User: The target is low molecular weight phosphotyrosine protein phosphatase from Actinomycetes.

Target sequence: MTETNSHKPTVLFVCVHNAGRSQMAAAYLEHLSRGAIDVRSAGSRPAKEVNPAVVEAMAEDGIDISGRTTKQLTSEQLHDANMVITLGGGVDVPVIPGRKYEDWELTDPAGKDVGAARVLRDDIKARVQSLVSGLLPALHPDAS

Starting minibinder: LTLEERFKAGFAQLENEKQYEAAIYEFEREHAKIKSVKEREEALDWIMENMMEFQERMRRKAAAQ

The two are predicted to dock like this:
């Protein structure tokens, strides 16, 4: 299946630092959607690197994000997304007509140990699983 | 005139979601005609800031009711 067939929706996860929350959410959605969704993430004030505790927590669940970088949120990314999900307080984004928006109440794991990252990971995983369940019927209503 | 200069007064007057949607659609149509990468990016930055200002105005208006 080639990517030239552009029925693939784009989902953008946004948090402040793009070092924890949005990286975990993006990785889970990429994994669970099996290439059906174009998944992106960014931060309003990106950290220098993805949080090592978050990398470790994701690796424990078999997902390698060690090669990921933090990205600055841009107007082009917001313009190009079909759905934008903000992950906790501190980020507000413009609402563009015709796009979907959600805000997930999540804590910022910055400066916290692996134990805090695991709790957040499990919460995000569950939310992404719920998101995929809602999206798959909309993408393939007669394949459920 | 830049896209910002052309749209600024109209965007300052927006009062509801229907006007907002119409204005954004018109802006996007004009934005698609811009050939300069720099101008396209600057126009997007401006409109994103304007959308944020509109949202803040609507939030304050709702809170005052």
């Amino acid at each position: 299946m080639t990517e030239t067939n552009s029925h693939k929706p784009t989902v953008l996860f946004v948090c402040v630092h793009n070092a924890g929350r949005s990286q975990m959410a993006a990785a889970y959605l990429e994994h669970l959607s099996r290439g059906a969704i174009d998944v992106r993430s960014a931060g309003s004030r990106p950290a220098k690197e993805v949080n090592p505790a978050v990398v470790e927590a994701m690796a424990e669940d078999g997902i390698d994000i060690s090669g990921r970088t933090t990205k600055q949120l841009t107007s082009e990314q917001l313009h190009d997304a079909n759905m934008v999900i903000t992950l906790g307080g501190g980020v507000d984004v413009p609402v563009i007509p015709g796009r979907k928006y959600e805000d997930w109440e999540l804590t910022d794991p910055a400066g916290k140990d692996v134990g805090a990252a695991r709790v957040l990971r499990d919460d995000i995983k569950a939310r992404v699983q719920s998101l995929v369940s809602g999206l798959l019927p909309a993408l393939h209503p007669d394949a459920s | 005139l830049t896209l910002e200069e052309r749209f600024k007064a109209g965007f300052a007057q927006l009062e509801n979601e229907k006007q907002y949607e119409a204005a954004i659609y018109e802006f996007e149509r004009e934005h698609a005609k811009i050939k300069s990468v720099k101008e396209r990016e600057e126009a997007l930055d401006w409109i994103m800031e304007n959308m944020m200002e509109f949202q803040e105005r609507m939030r304050r208006k709702a809170a005052a009711q």

Every structure and every effect on binding discussed here is computed rather than measured. What does M48->L, in the binder's third helix, do?

Model: This mutant is predicted to bind far worse than the start, which remains the working design. M48 lies against the target's S75, L78, H79, P94 and I96, spanning a helix and a loop. With leucine, the binder has no reliable placement on the target. Both side chains are hydrophobic, so the difference may be shape: leucine is shorter and branched.

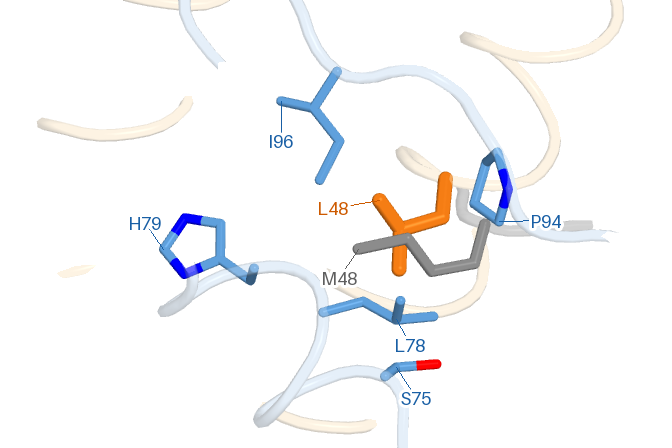
M48->L, with the old side chain in gray, the new one in orange, and the target's S75, L78, H79, P94 and I96 in blue. Here and below, any dashes link polar atoms that lie close in one sampled model; a bond that most other predictions lack is treated as absent in the text.

User: What about D45->L, a turn earlier on that helix?

Model: Predicted binding is far weaker. D45 makes a hydrogen bond to the target's S75, which a leucine side chain cannot do. That loss is a plausible cause, though the mutant's position is too uncertain to show new contacts.

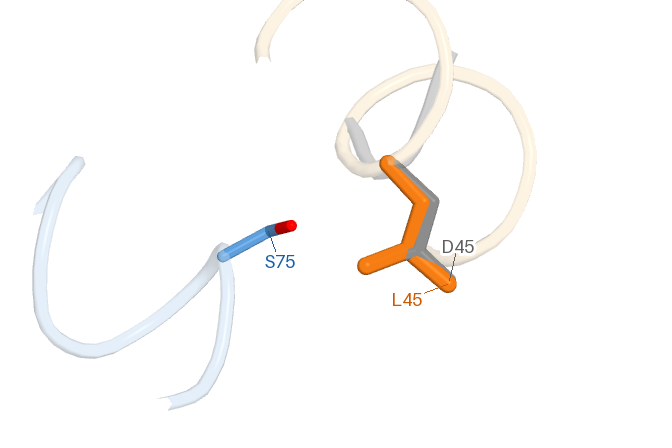
D45->L beside the target's S75, with the mutant laid onto the working design's pose.

User: And Q55->K, farther along the third helix?

Model: It is far inferior by the score. Q55 hydrogen-bonds to the target's backbone at V93 and V95 and rests against P94 and V95. The lysine mutant yields no dependable complex. Glutamine's amide can both donate and accept hydrogen bonds, whereas lysine only donates, which may suit this backbone poorly.

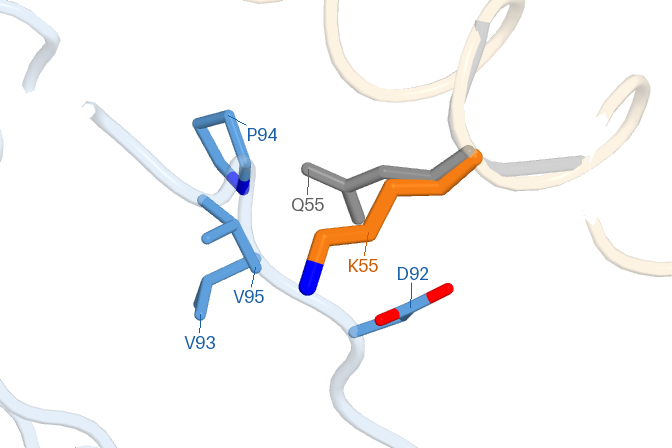
Q55->K superimposed on the working design's pose, near the target's D92, V93, P94 and V95.

User: How does I24->T, in the binder's second helix, fare?

Model: It is predicted to bind much worse. I24 touches the target's P97, and with threonine there is no clear docked arrangement. Threonine keeps the branching but is smaller and more polar, so it probably covers the nonpolar proline ring less well.

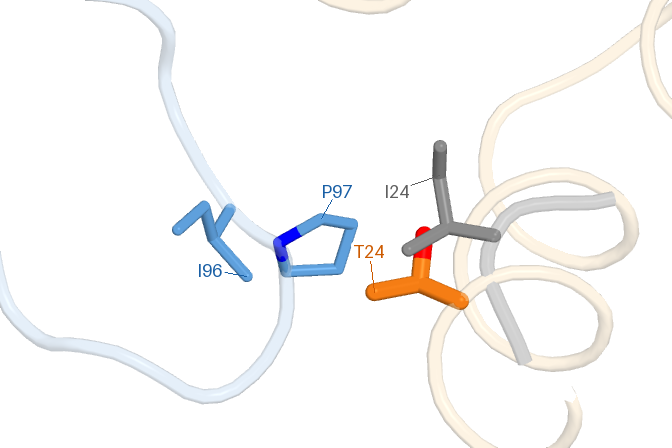
I24->T with the target's I96 and P97.

User: Back at binder position 55, what does Q55->R give?

Model: Much weaker predicted binding. The model cannot place this mutant with confidence, so there is no sign that it keeps glutamine's bonds to the target's V93 and V95. Arginine is a good hydrogen-bond donor, but like lysine it is long, charged and unable to accept, which may spoil the fit.

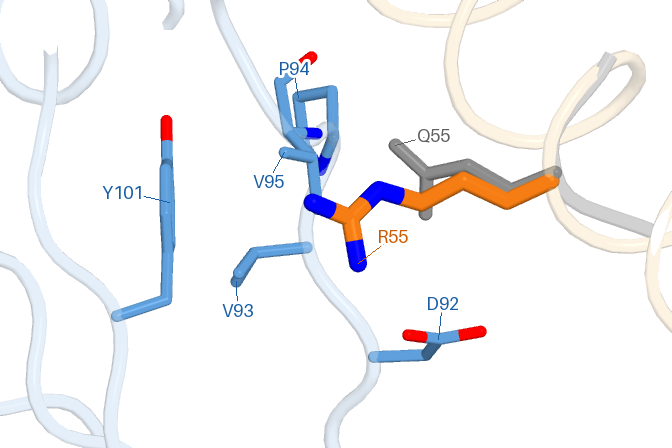
Q55->R overlaid on the working design's pose, with the target's D92, V93, P94, V95 and Y101.

User: What happens with E28->K in the second helix?

Model: The mutant is far inferior by the score. E28 forms a salt bridge with the target's R99. Lysine would put a positive charge near that arginine, plausibly turning attraction into repulsion, although no trustworthy bound structure emerges to confirm it.

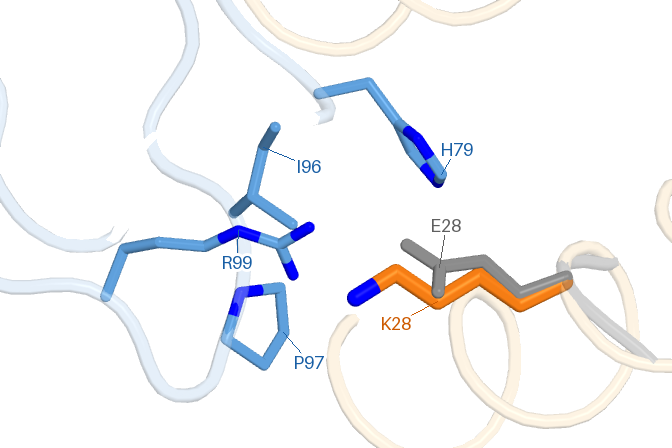
E28->K laid onto the working design's pose, among the target's H79, I96, P97 and R99.

User: And a neutral residue there, E28->M?

Model: This too is predicted to bind far worse. Methionine cannot make the salt bridge to the target's R99, and the binder's placement is again unresolved. Since neutral and positive replacements both suffer, losing the carboxylate is a likelier shared cause than repulsion.

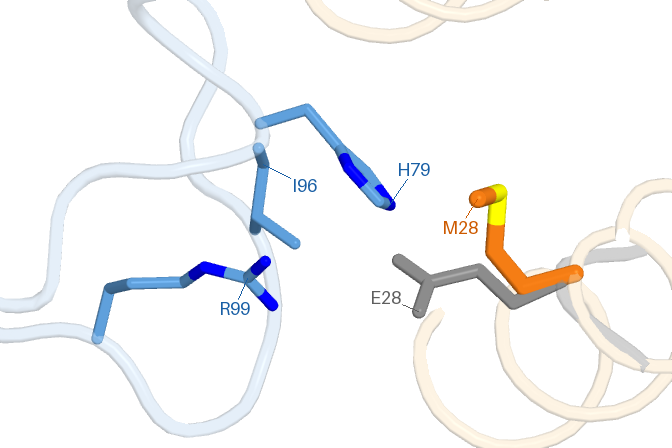
E28->M superimposed on the working design's pose, with the target's H79, I96 and R99.

User: How does Q55->M compare?

Model: Predicted binding is far weaker than for the working design. Methionine is close to glutamine in size but lacks the amide that bonds to the target's V93 and V95, and no convincing complex results. Together with the lysine and arginine mutants, this suggests that the amide itself matters.

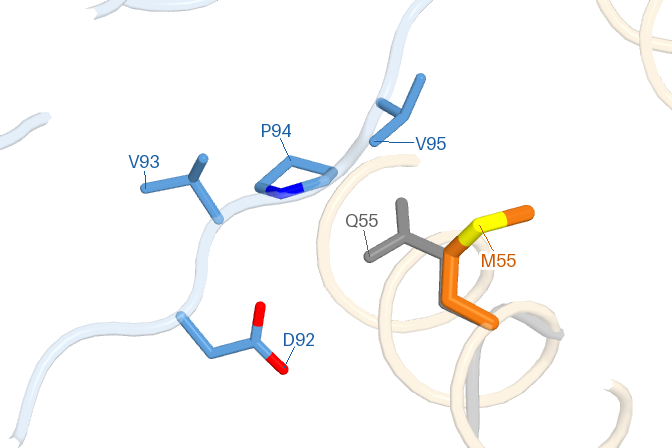
Q55->M overlaid on the working design's pose, beside the target's D92, V93, P94 and V95.

User: What does D45->E do?

Model: It is predicted to bind worse, though the drop is smaller than with leucine. Glutamate keeps the charge but adds a carbon, which may carry the carboxylate past the spot where D45 bonds to the target's S75. The mutant's own contacts cannot be read reliably. The start is still the working design.

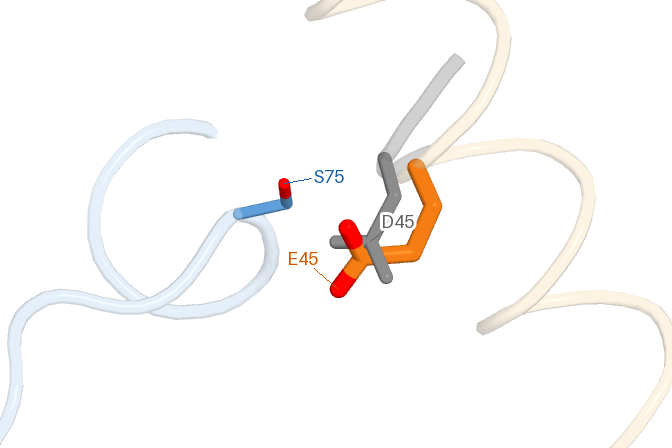
D45->E with the target's S75.

User: What about H31->F, in the second helix?

Model: This mutant is predicted to bind better and becomes the working design. H31 has no consistent contact with the target, whereas F31 sits against the target's H79. A phenyl ring offers a broad nonpolar face to that histidine, which may explain the gain. The binder's E28 also switches target partners, giving up its salt bridge with R99 for a hydrogen bond to H79.

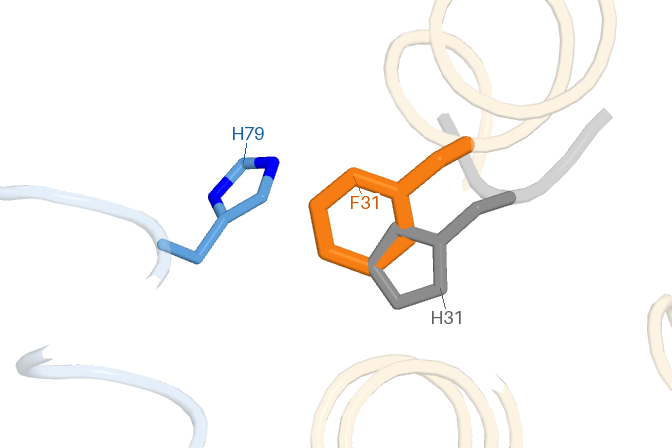
H31->F with the target's H79.

User: With F31 in place, what does M48->Y do?

Model: It is inferior by the score, so M48 stays. In the working design, methionine touches the target's S75, L78, H79 and P94. Tyrosine keeps S75, L78 and P94 but loses H79. Its rigid ring seems to fill part of the site without following its contours as methionine does.

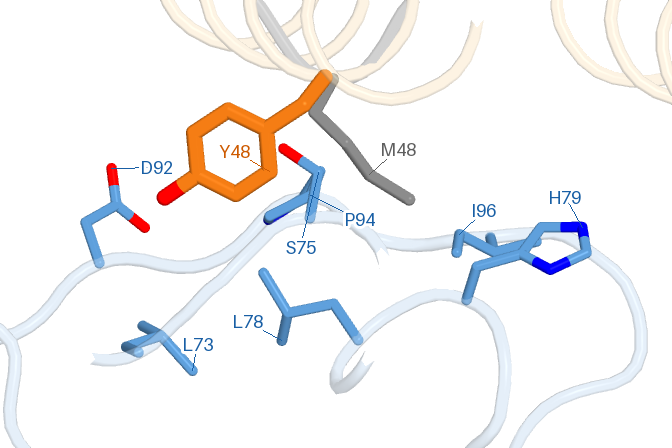
M48->Y among the target's L73, S75, L78, H79, D92, P94 and I96.

User: And M48->Q?

Model: Predicted binding is much weaker. Where methionine nestles among the target's S75, L78, H79 and P94, glutamine leaves the binder without a settled position. It has similar reach, but burying a polar amide against leucine and proline is probably costly.

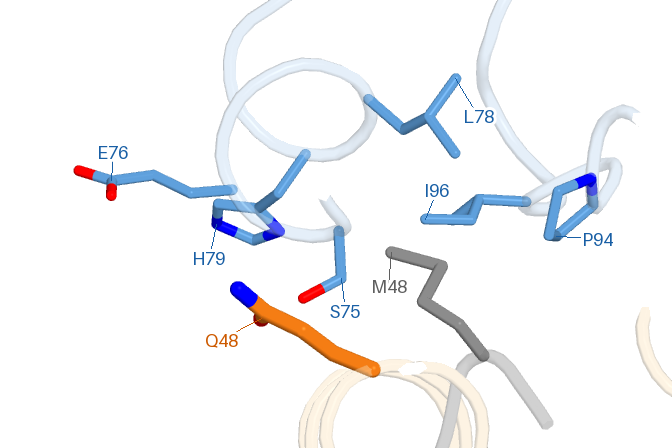
M48->Q with the target's S75, E76, L78, H79, P94 and I96.

User: How about M48->I?

Model: It is predicted to bind far worse. Methionine's reach from the target's L78 and H79 to P94 gives way to an uncertain docking. Isoleucine, like leucine, is shorter and branched. Taken together, the replacements suggest that this position needs length, flexibility and nonpolar character at once.

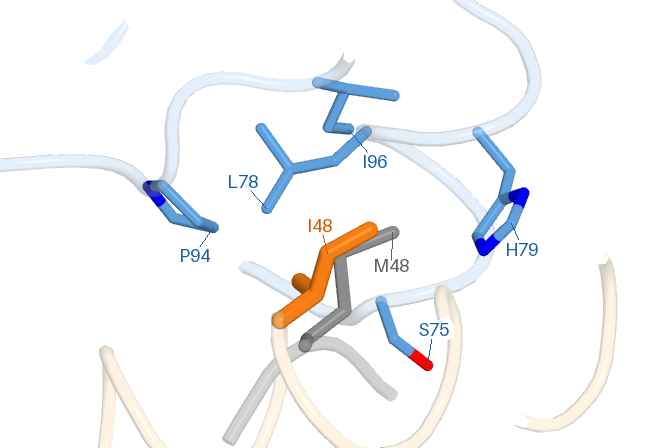
M48->I with the target's S75, L78, H79, P94 and I96.

User: What comes of D45->T?

Model: The mutant is far inferior by the score, and D45 is kept. Threonine can form hydrogen bonds, but no reliable structure shows it replacing aspartate's bond to the target's S75. With leucine and glutamate also disfavored, both the charge and the reach of aspartate may matter.

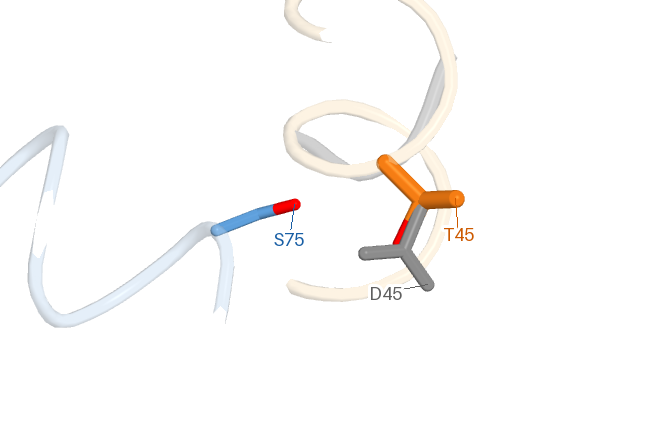
D45->T laid onto the working design's pose, beside the target's S75.

User: What does G10->L, in the binder's first helix, do?

Model: Predicted binding is stronger, and L10 joins F31 in the working design. Neither glycine nor leucine makes lasting contact with the target here, so the contacts do not explain the result. Leucine favors helices much more than glycine does and might steady the binder's fold.

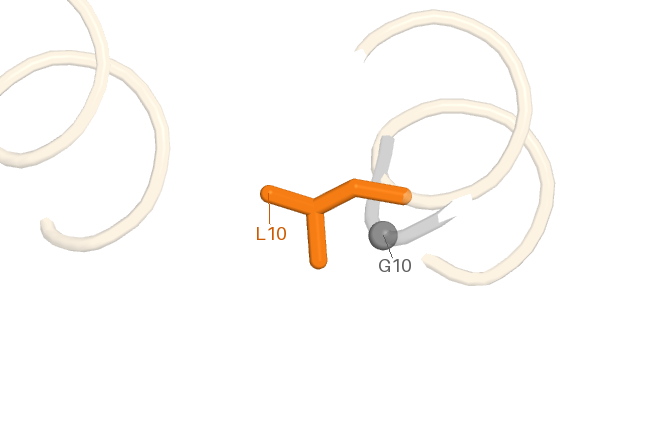
G10->L, with no target residue close enough to be drawn.

User: And I24->W, in the second helix?

Model: It is superior by the score and is carried forward. I24 touches only the target's P97, while W24 extends over H79 and I96 as well. The large ring plausibly covers more of the surface between the target's helix and loop, consistent with the poor result for small, polar threonine.

Other contacts shift too. The binder's Y25 now meets the target's P97, and its E41 meets the target's E76. The binder's D45 comes near that same glutamate, a pairing of like charges. Its E28 and Q55 lose their packing against the target's H79 and V95, respectively, but keep their hydrogen bonds.

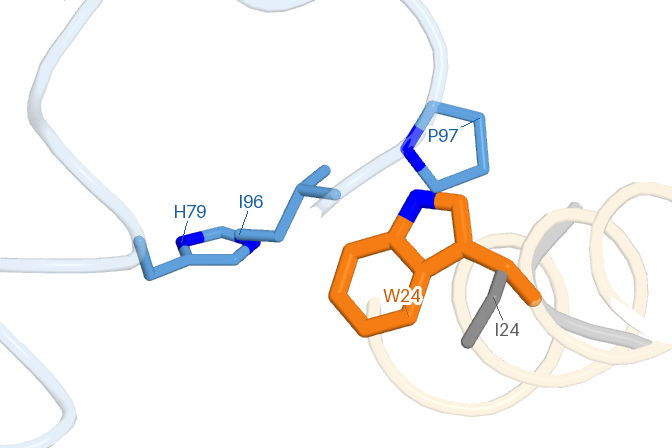
I24->W with the target's H79, I96 and P97.

User: Which design is best overall?

Model: The one combining G10->L, I24->W and H31->F. It is predicted to bind far better than the start, and its interface is modelled with confidence.

Final sequence: LTLEERFKALFAQLENEKQYEAAWYEFEREFAKIKSVKEREEALDWIMENMMEFQERMRRKAAAQ

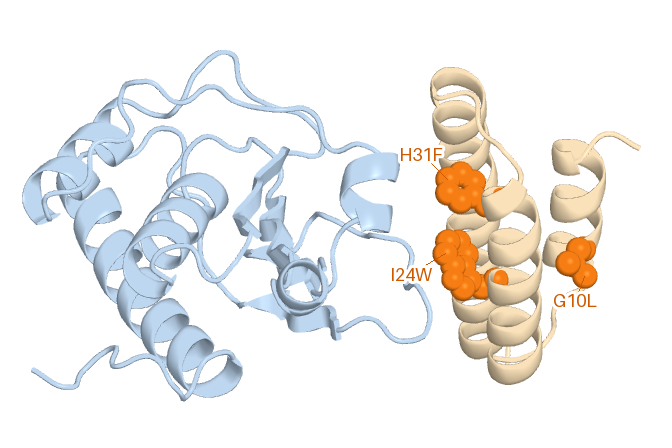
The final complex, with the target in pale blue, the binder in pale orange, and the changed side chains L10, W24 and F31 as orange spheres.

User: What does this target want from a binder?

Model: The predictions favor nonpolar cover across the target's helix at L78 and H79 and its loop from P94 to P97. Binder position 48 does best with long, flexible methionine, supported by L44, M51 and M52. Aromatic rings suit binder positions 24 and 31, where both reach the target's H79.

Around that core, they favor precisely placed polar groups: the Q55 amide and Y20 bonding to the target's loop backbone, D45 to the target's S75, and the E28 carboxylate to the target's H79 or R99. The final design also pairs its R59 with the target's D92, though no mutant tests this. Away from the interface, leucine is preferred to glycine at binder position 10.

On the binder, the predictions argue against branched, polar or rigid aromatic replacements at 48, a small polar residue at 24, losing the acid at 28 or the amide at 55, and exchanging aspartate at 45, even for glutamate.